The target is a Flavobacteriaceae peptidase C-terminal archaeal/bacterial domain-containing protein, possibly a single domain of it.

Target sequence: MKKITCLIAFLTLIHLTSFGQNTCATAQSITAGVYTVSAVNGTQVPSPVCAQNGTGATAGEWYAYTPAEDVHVTVTSDLAQNAGGDTRVHVYNGTCAALNCVAGDDDSGVITGTSGTSYLSVVQFEATAGTTYYIAFDNKWNSNGFDFELLEDEPLPAIQNQNHWNSI

Starting minibinder: MTKFRKIRREIYPKFEEALKESKEAAKEVMIEGLSLILENSKDDQEVYRQSLPLAAYFKMSNPFTKSELKEFFALMDLIQ

Here is the predicted structure of the unmutated complex.
């Protein structure tokens, strides 16, 4: 009985700790919710670079998201448990062989550590039902683990008038 | 429909109309939206989460600098 119980618990722990994936092709399928990245050490570096501050990362962690309906999406590491962290995120459509940037972010978060500055990421985009989006974190700044959340809401309305002001 | 979606649905057209007038009028609508969410939120995490779609909508207009949008997020965090 103890060996069977330990095996079941061991398998459960292994399953819970296997979040994030080394490459785009092996990306973990996700839905709305909170996920833990244990470290950024996957072998495929996110490319093209969609976030600020250019190239220089050496690893990535890859997730795949396919909404059932049109939604407004937020992917964020700007969570209290990540205070003092430093993250960078890229969002793609297309295929793993031909990725196109949809959005990216380096440091738009507001939750600070002891430095008094936030280096956490908040990326937001409009997602189309049935389209797969690839979400990749890189190690541009460090490879430390963090949590992230995917939030869904109703699609944003279009802004019908841009550049409303005549004073330039 | 949640009270927060109702608030956001009321703010979106106000913001679009304010953009026709001035950047200052648009900022006033941003503050109104945050205040309504704050009044209806139970804690700082709810204020932050319920404001995220508004922040995205305000950013779409492109009249706000990255620094101004970051101040909006900081105000939401400081309300903790």
């Amino acid at each position: 009985m103890k060996k069977i119980t330990c095996l079941i618990a061991f398998l459960t722990l292994i399953h819970l700790t296997s979040f994030g994936q080394n490459t785009c092709a092996t990306a973990q399928s996700i839905t709305a919710g909170v996920y833990t990245v244990s470290a950024v050490n996957g072998t495929q570096v996110p490319s093209p670079v969609c976030a600020q501050n250019g190239t220089g990362a050496t690893a990535g962690e890859w997730y795949a998201y396919t909404p059932a309906e049109d939604v407004h999406v937020t992917v964020t590491s700007d969570l209290a448990q990540n205070a003092g962290g430093d993250t960078r995120v890229h969002v793609y459509n297309g295929t793993c062989a031909a990725l196109n940037c949809v959005a990216g972010d380096d440091d738009s978060g507001v939750i600070t550590g002891t430095s008094g500055t936030s280096y956490l990421s908040v990326v937001q985009f409009e997602a189309t039902a049935g389209t797969t989006y690839y979400i990749a974190f890189d190690n541009k700044w460090n490879s430390n683990g963090f949590d992230f959340e995917l939030l869904e809401d109703e699609p944003l309305p279009a802004i019908q008038n841009q550049n409303h002001w005549n004073s330039i | 429909m949640t009270k927060f979606r109702k608030i956001r649905r009321e703010i979106y057209p106000k913001f679009e109309e304010a953009l026709k007038e001035s950047k200052e009028a648009a900022k006033e609508v941003m503050i109104e939206g945050l205040s309504l969410i704050l009044e209806n939120s139970k804690d700082d995490q709810e204020v932050y989460r319920q404001s995220l779609p508004l922040a995205a909508y305000f950013k779409m207009s492109n009249p706000f600098t990255k620094s101004e949008l970051k101040e909006f997020f900081a105000l939401m965090d400081l309300i903790q």

Nothing here has been tested at the bench: all structures and effects on binding are a model's predictions.

## Trial 1: positions 22, 56 and 60

S22→P, A56→V and M60→F give a design far inferior by the score to its parent, the starting binder. In the parent, loop residue S22 grazes the target's W165, while A56 and M60 in helix 3 rest against the target's Q124 and L156. The variant cannot be placed reliably, so it has no contacts to compare. Larger side chains may crowd the helix face, or proline may distort the loop. The parent stays.

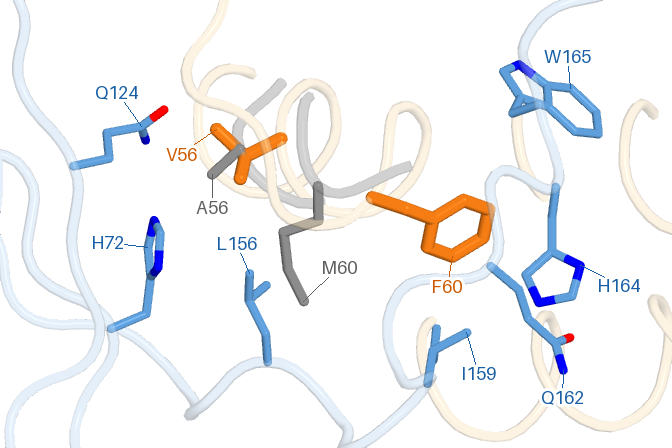
M60→F and A56→V near the target's H72, Q124 and L156, with old side chains gray, new ones orange and target residues blue. Dashes in these pictures mark polar contacts in a single prediction; a bond that most other predictions lack is treated as absent in the text.

## Trial 2: positions 48, 50 and 62

Y48→K, Q50→E and N62→G are predicted to strengthen binding. Y48, in helix 3, hydrogen-bonds to the target's D78 and lies against its V110. Lysine gives up V110 but forms a salt bridge with D78 and a hydrogen bond to its backbone. Positions 50 and 62 have no lasting contact before or after, so pairing a positive charge with this acidic loop residue is the likeliest source of the gain, though it is not isolated. The variant becomes the parent.

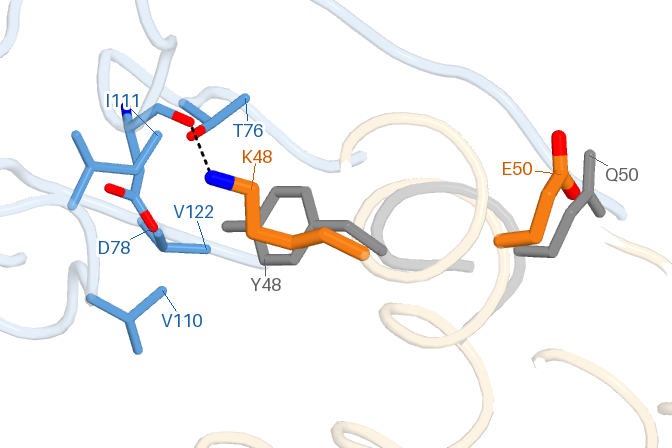
Y48→K and Q50→E, with the target's D78, V110 and I111.

## Trial 3: positions 56, 57 and 77

With A56→R, Y57→Q and D77→F, the design is far less likely to bind, by the model. The parent's A56 sits lightly against the target's H72, Q124 and L156, and the Y57 ring covers the target's L156 and P157. D77, in helix 4, is outside the interface. No dependable complex emerges for the variant. Arginine may be too long for the space, and glutamine is a poor substitute for a ring on a nonpolar surface. None of the changes is kept.

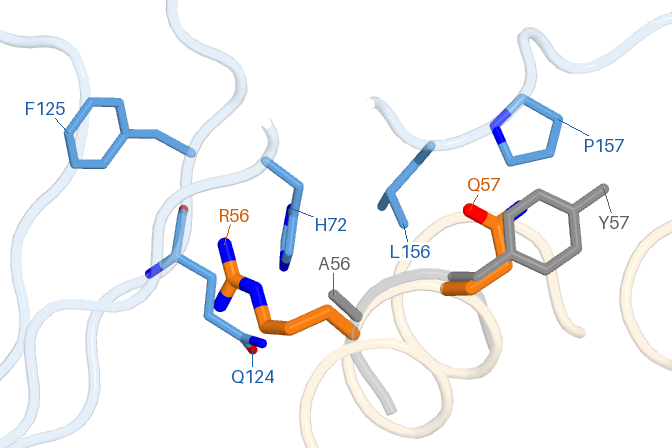
A56→R and Y57→Q laid onto the parent's pose, near the target's H72, Q124, L156 and P157.

## Trial 4: positions 5, 47 and 60

The combination of R5→Q, V47→F and M60→Q is superior by the score. In helix 1, R5 loses its salt bridge to the target's D153, and Q5 only brushes the neighboring E154. The binder's R49 takes over D153, leaving the target's E149, and the binder's L52 gains contact with the target's T74. Q60 trades methionine's contact with the target's L156 and I159 for a lighter touch extending to Q162 and N166. Position 47 stays off the target.

The changed residues themselves gain little, so the benefit may come from how R49 and L52 settle. All three changes pass into the new parent.

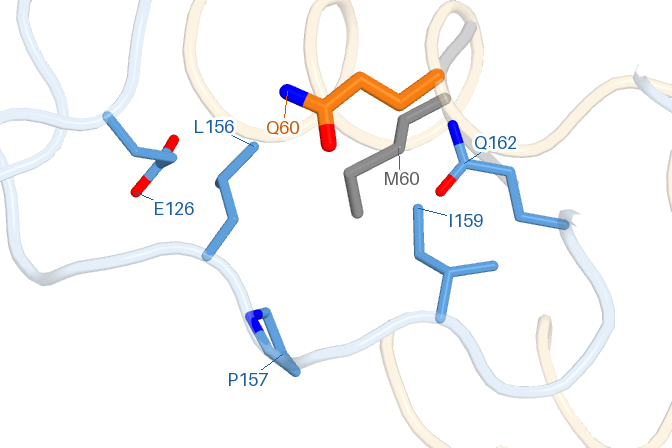
M60→Q beside the target's L156, I159 and Q162.

## Trial 5: positions 27, 51 and 76

K27→L, S51→A and M76→V are predicted to weaken binding. These positions, in helices 2, 3 and 4, make no consistent contact with the target in either design, yet the binder docks differently. An effect on its own helix packing is possible, but the contacts give no explanation. The parent is retained.

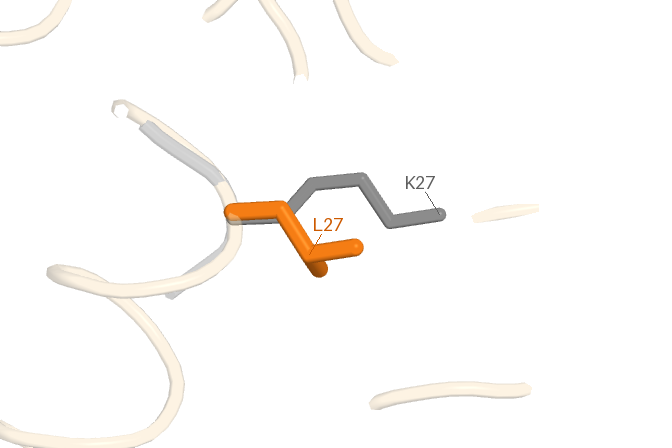
K27→L with the old binder laid onto the new pose, and no target residue near enough to draw.

## Trial 6: positions 27, 33 and 45

K27→L, this time with G33→A and Q45→E, is far inferior by the score. Again the old and new side chains all lie outside the interface, and again the pose changes. K27→L is common to both trials and so falls under suspicion, but the contacts reveal no cause. The changes are dropped.

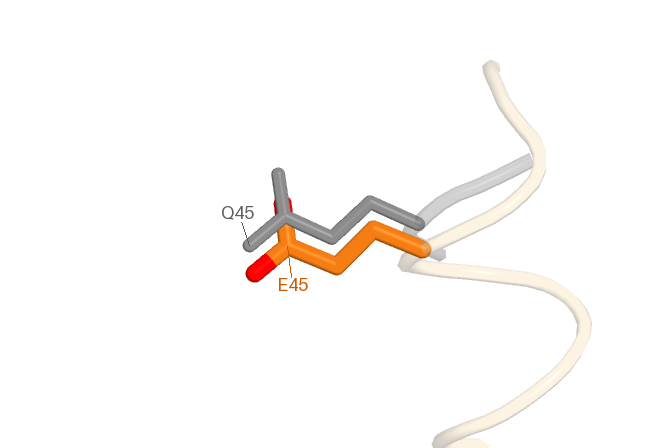
Q45→E with the old binder laid onto the new pose, and no target residue near enough to draw.

## Trial 7: positions 16, 56 and 63

By the model, E16→Y, A56→W and P63→I make binding much less likely. Y16 in helix 1 settles against the target's I159, which glutamate only skims, and I63 keeps the loop's contact with the target's W165. W56 reaches beyond the target's Q124 to H72, E126 and L156, but the pose shifts. The binder's R49 returns from D153 to E149, L52 leaves T74, and P53 leaves D153. The bulky ring probably gains its contacts by displacing helix 3. The parent stands.

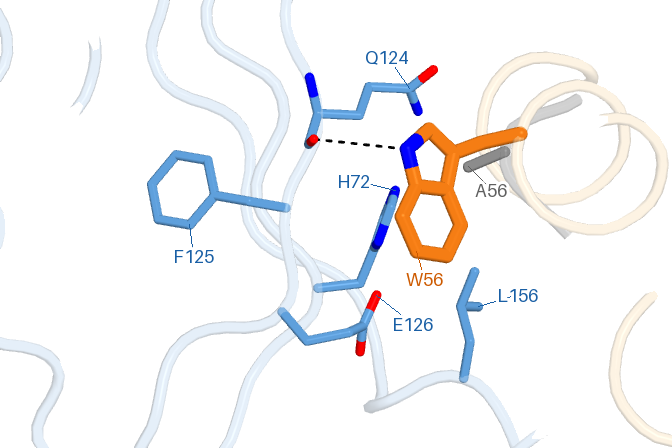
A56→W among the target's H72, Q124, E126 and L156.

## Trial 8: positions 44, 48 and 62

D44→E, K48→Y and G62→P are predicted to weaken binding greatly. The restored tyrosine hydrogen-bonds to the target's D78 but cannot form lysine's salt bridge, and the binder's R49 again swaps D153 for E149. P62 meets the target's Q162, where glycine grazes N166, and position 44 remains clear of the target. The result agrees with trial 2 in favoring lysine at 48, although proline may also strain the loop. The parent keeps K48.

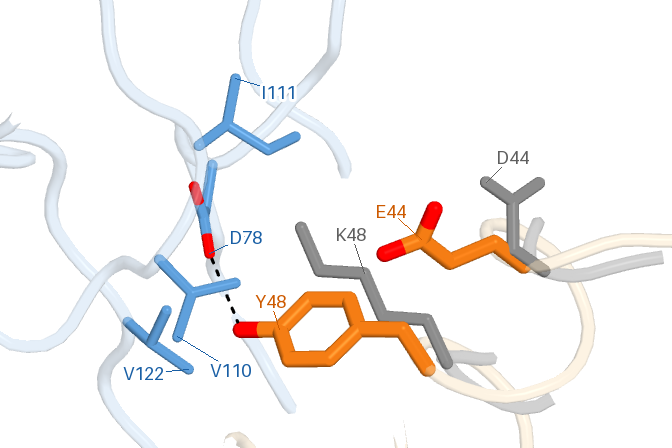
K48→Y and D44→E, with the target's D78, V110 and I111.

## Trial 9: positions 9, 48 and 49

A design carrying R9→E, K48→Q and R49→P is far inferior by the score. In the parent, these residues form salt bridges with the target's E154, D78 and D153, respectively. The variant removes all three positive charges, puts an acid where E154 could repel it, and introduces a proline that may bend helix 3. The model finds no convincing placement for it, and it is set aside.

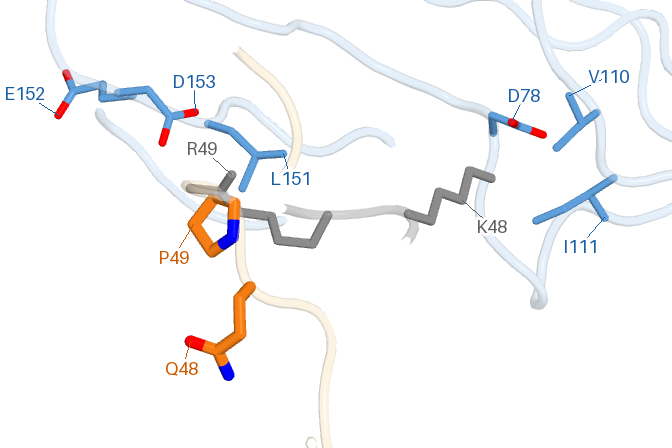
R49→P and K48→Q laid onto the parent's pose, near the target's D78, L151 and D153.

## Trial 10: positions 16, 56 and 78

E16→K, A56→F and L78→E leave the design much less likely to bind, by the model. Position 16 only skims the target's loop around Q160 with either charge, and the binder's position 78 stays away from the interface. F56 adds the target's H72 and L156 to alanine's Q124 contact, and the pose moves. The binder's L52 slides from T74 toward I111 and V122, and R49 loses D153. As with tryptophan, a ring at 56 seems to unseat the helix. The parent is unchanged.

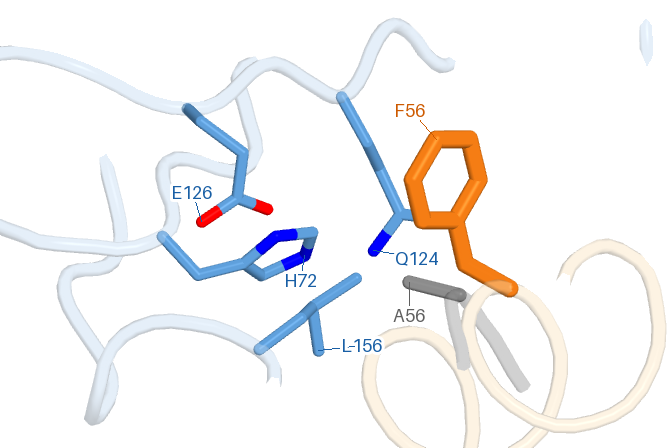
A56→F against the target's H72, Q124 and L156.

## Trial 11: positions 5, 9 and 62

A large predicted weakening of binding follows Q5→N, R9→Y and G62→W. The parent's Q5 and G62 make only glancing contacts, whereas R9 forms a salt bridge with the target's E154. The variant has no trustworthy pose. Losing that charge pair is a plausible cause, as is forcing tryptophan into a glycine's place in the loop. Nothing is carried forward.

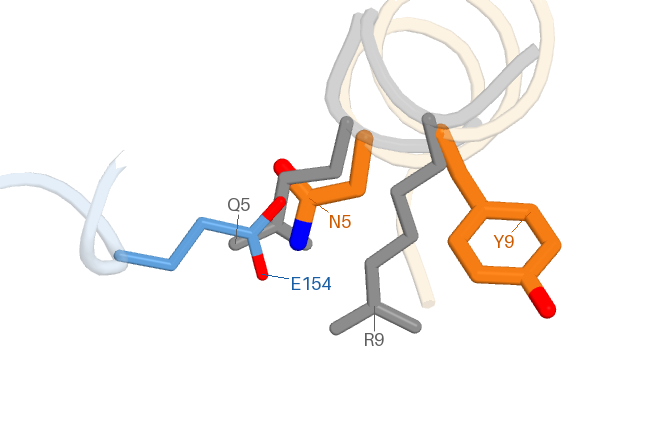
R9→Y and Q5→N laid onto the parent's pose, beside the target's E154.

## Trial 12: positions 20, 61 and 63

K20→Q, S61→I and P63→I prove inferior by the score. I61, at the end of helix 3, and I63 keep the existing contacts with the target's I159 and W165, so the extra nonpolar bulk finds no new partner. Position 20 exchanges a faint contact with the target's N161 for one with W165. The binder's Q5 gains a hydrogen bond to the target's D153 while R49 moves off it to E149. That rearrangement may contribute, but the local contacts explain little. The parent remains.

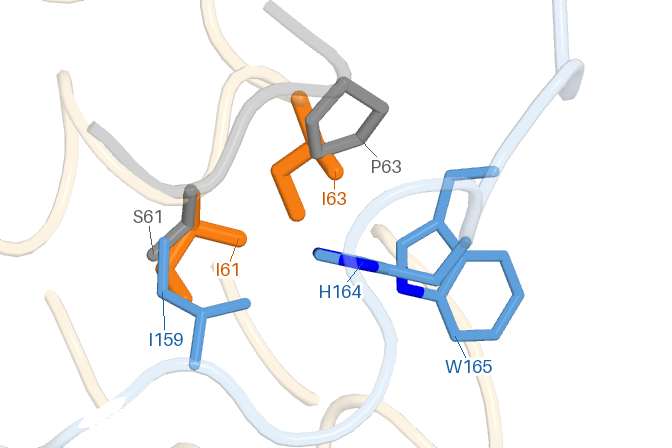
S61→I and P63→I beside the target's I159, H164 and W165.

## Trial 13: positions 8, 9 and 56

Binding is far less likely, by the model, after R8→K, R9→Y and A56→I. Position 8, at the fringe of the target's D153, keeps its charge. Tyrosine again removes the charge that pairs with the target's E154, and isoleucine puts a branched side chain where alanine meets the target's Q124. Either could explain why no reliable complex is found. The changes are discarded.

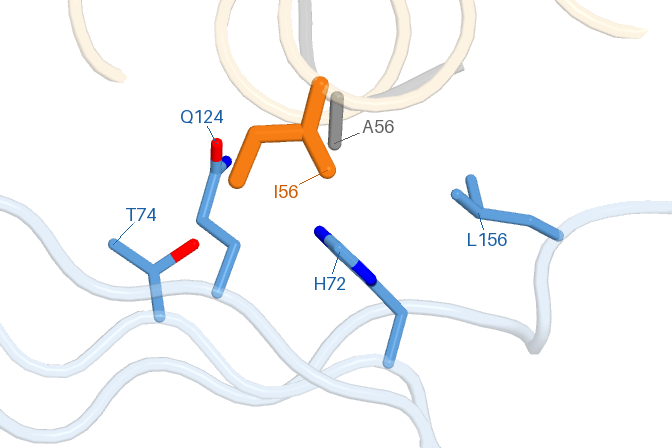
A56→I laid onto the parent's pose, near the target's H72, T74, Q124 and L156.

## Trial 14: positions 19, 56 and 61

L19→V, A56→M and S61→V are predicted to weaken binding sharply. In the parent, L19 just reaches the target's W165, A56 meets Q124 and S61 meets I159. The variant's placement is too uncertain to assign contacts. Even flexible methionine may be too large at 56, though the two valines, which suit helices poorly, could share the blame. The parent is kept.

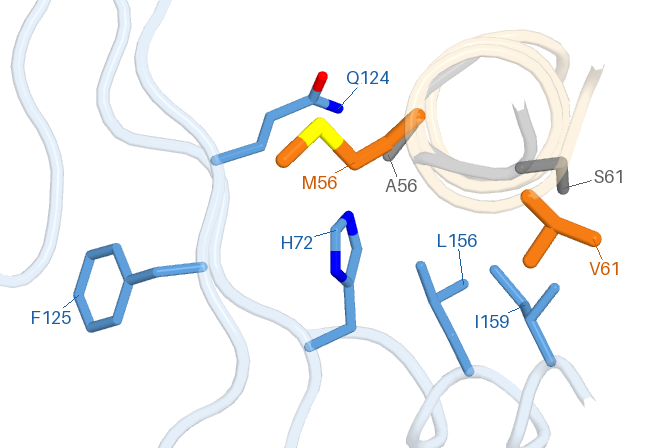
A56→M and S61→V laid onto the parent's pose, near the target's H72, Q124, L156 and I159.

## Trial 15: positions 19, 49 and 61

By the score, the variant with L19→F, R49→I and S61→E is greatly inferior. F19 lies more fully against the target's W165 and reaches I159, which E61 still touches. I49 preserves arginine's contact with the target's L151 but loses the salt bridge to D153. The binder's Y12 also leaves L156, and L52 leaves T74 for closer contact with V122 and Q124. The added aromatic contact apparently cannot offset these losses, and the parent stays.

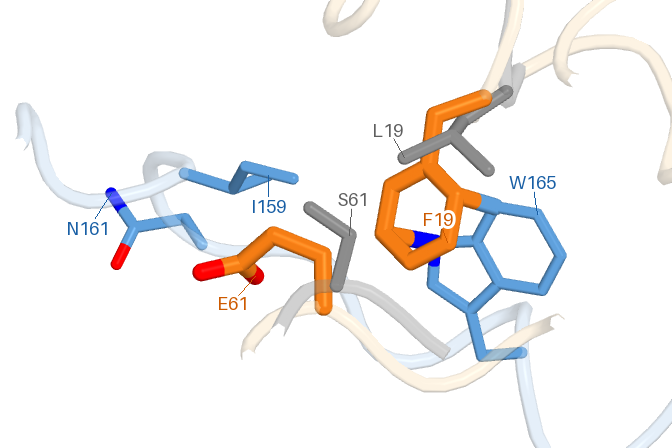
L19→F and S61→E near the target's I159, N161 and W165.

## Trial 16: positions 5, 44 and 47

Q5→E, D44→L and F47→L leave predicted binding essentially unchanged. E5 comes against the target's E154, and the binder's E50 approaches the target's D153, both pairings of like charge. Meanwhile Q60 sits closer to the target's I159, and positions 44 and 47 remain off the interface. The repulsion may be mild or offset, and the three salt bridges survive. With no clear gain, the parent is retained.

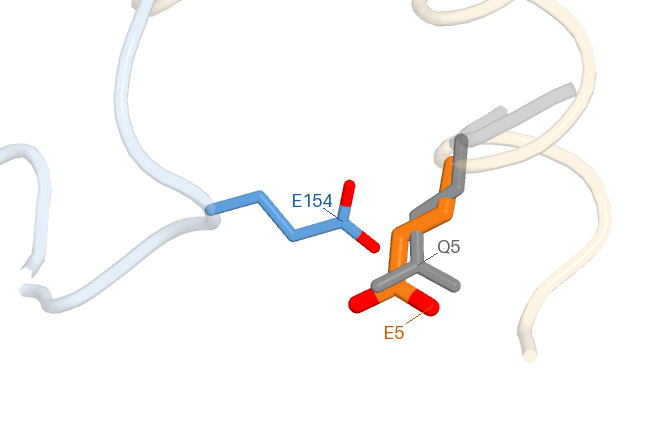
Q5→E next to the target's E154.

## Trial 17: positions 12, 56 and 60

Y12→I, A56→N and Q60→D make the design far less likely to bind, by the model, and it yields no credible pose. The parent's Y12 ring covers the target's L156 and P157, which isoleucine may not reach. Asparagine enlarges position 56 opposite the target's Q124, and aspartate brings a charge near its nonpolar L156 and I159. Any of these could be responsible, and none is adopted.

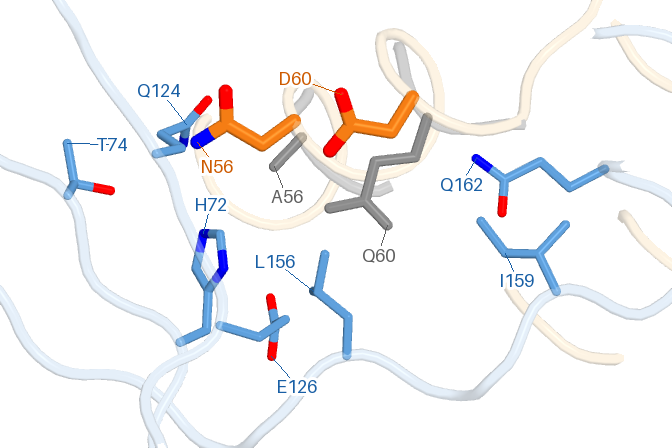
Q60→D and A56→N laid onto the parent's pose, near the target's H72, Q124, L156 and I159.

## The final design and the target's preferences

The best design is that of trial 4, which carries R5→Q, V47→F, Y48→K, Q50→E, M60→Q and N62→G. It is far superior to the start by the score, and its interface is predicted with confidence.

Final sequence: MTKFQKIRREIYPKFEEALKESKEAAKEVMIEGLSLILENSKDDQEFKRESLPLAAYFKQSGPFTKSELKEFFALMDLIQ

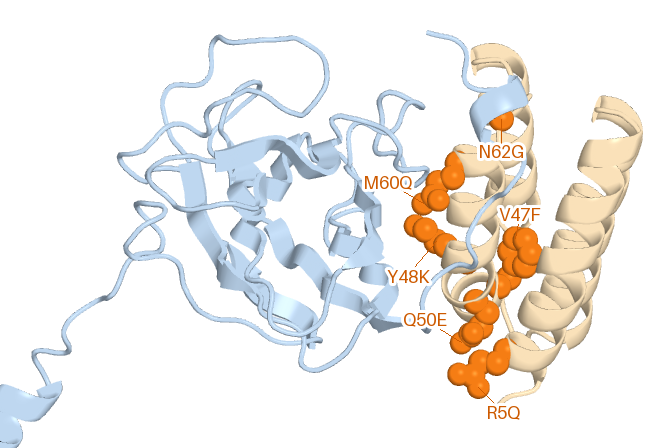
The whole final complex, with the target pale blue, the binder pale orange and side chains that differ from the start as orange spheres.

Because changes always come in threes, each position's role is an inference. The predictions favor long, positive side chains facing the target's acids: R9 for E154, K48 for D78 and R49 for D153. They favor keeping the rings of Y12 and Y57 over the target's L156 and P157, with S61 against its I159 and P63 against its W165.

The middle of helix 3 appears to need a close fit. L52 lies on the target's T74 and hydrogen-bonds through its backbone to Q124, P53 meets the target's H72 and D153, and A56 meets Q124. Every design with a larger residue at 56 fares far worse, whether that residue is nonpolar, polar or charged. Positions 5, 44 and 47 look more tolerant.

The predictions argue against enlarging A56, removing any of the three paired positive charges, or adding bulk that gains local contacts while shifting helix 3. Changes away from the interface also call for care, since they can alter the modelled pose without touching the target.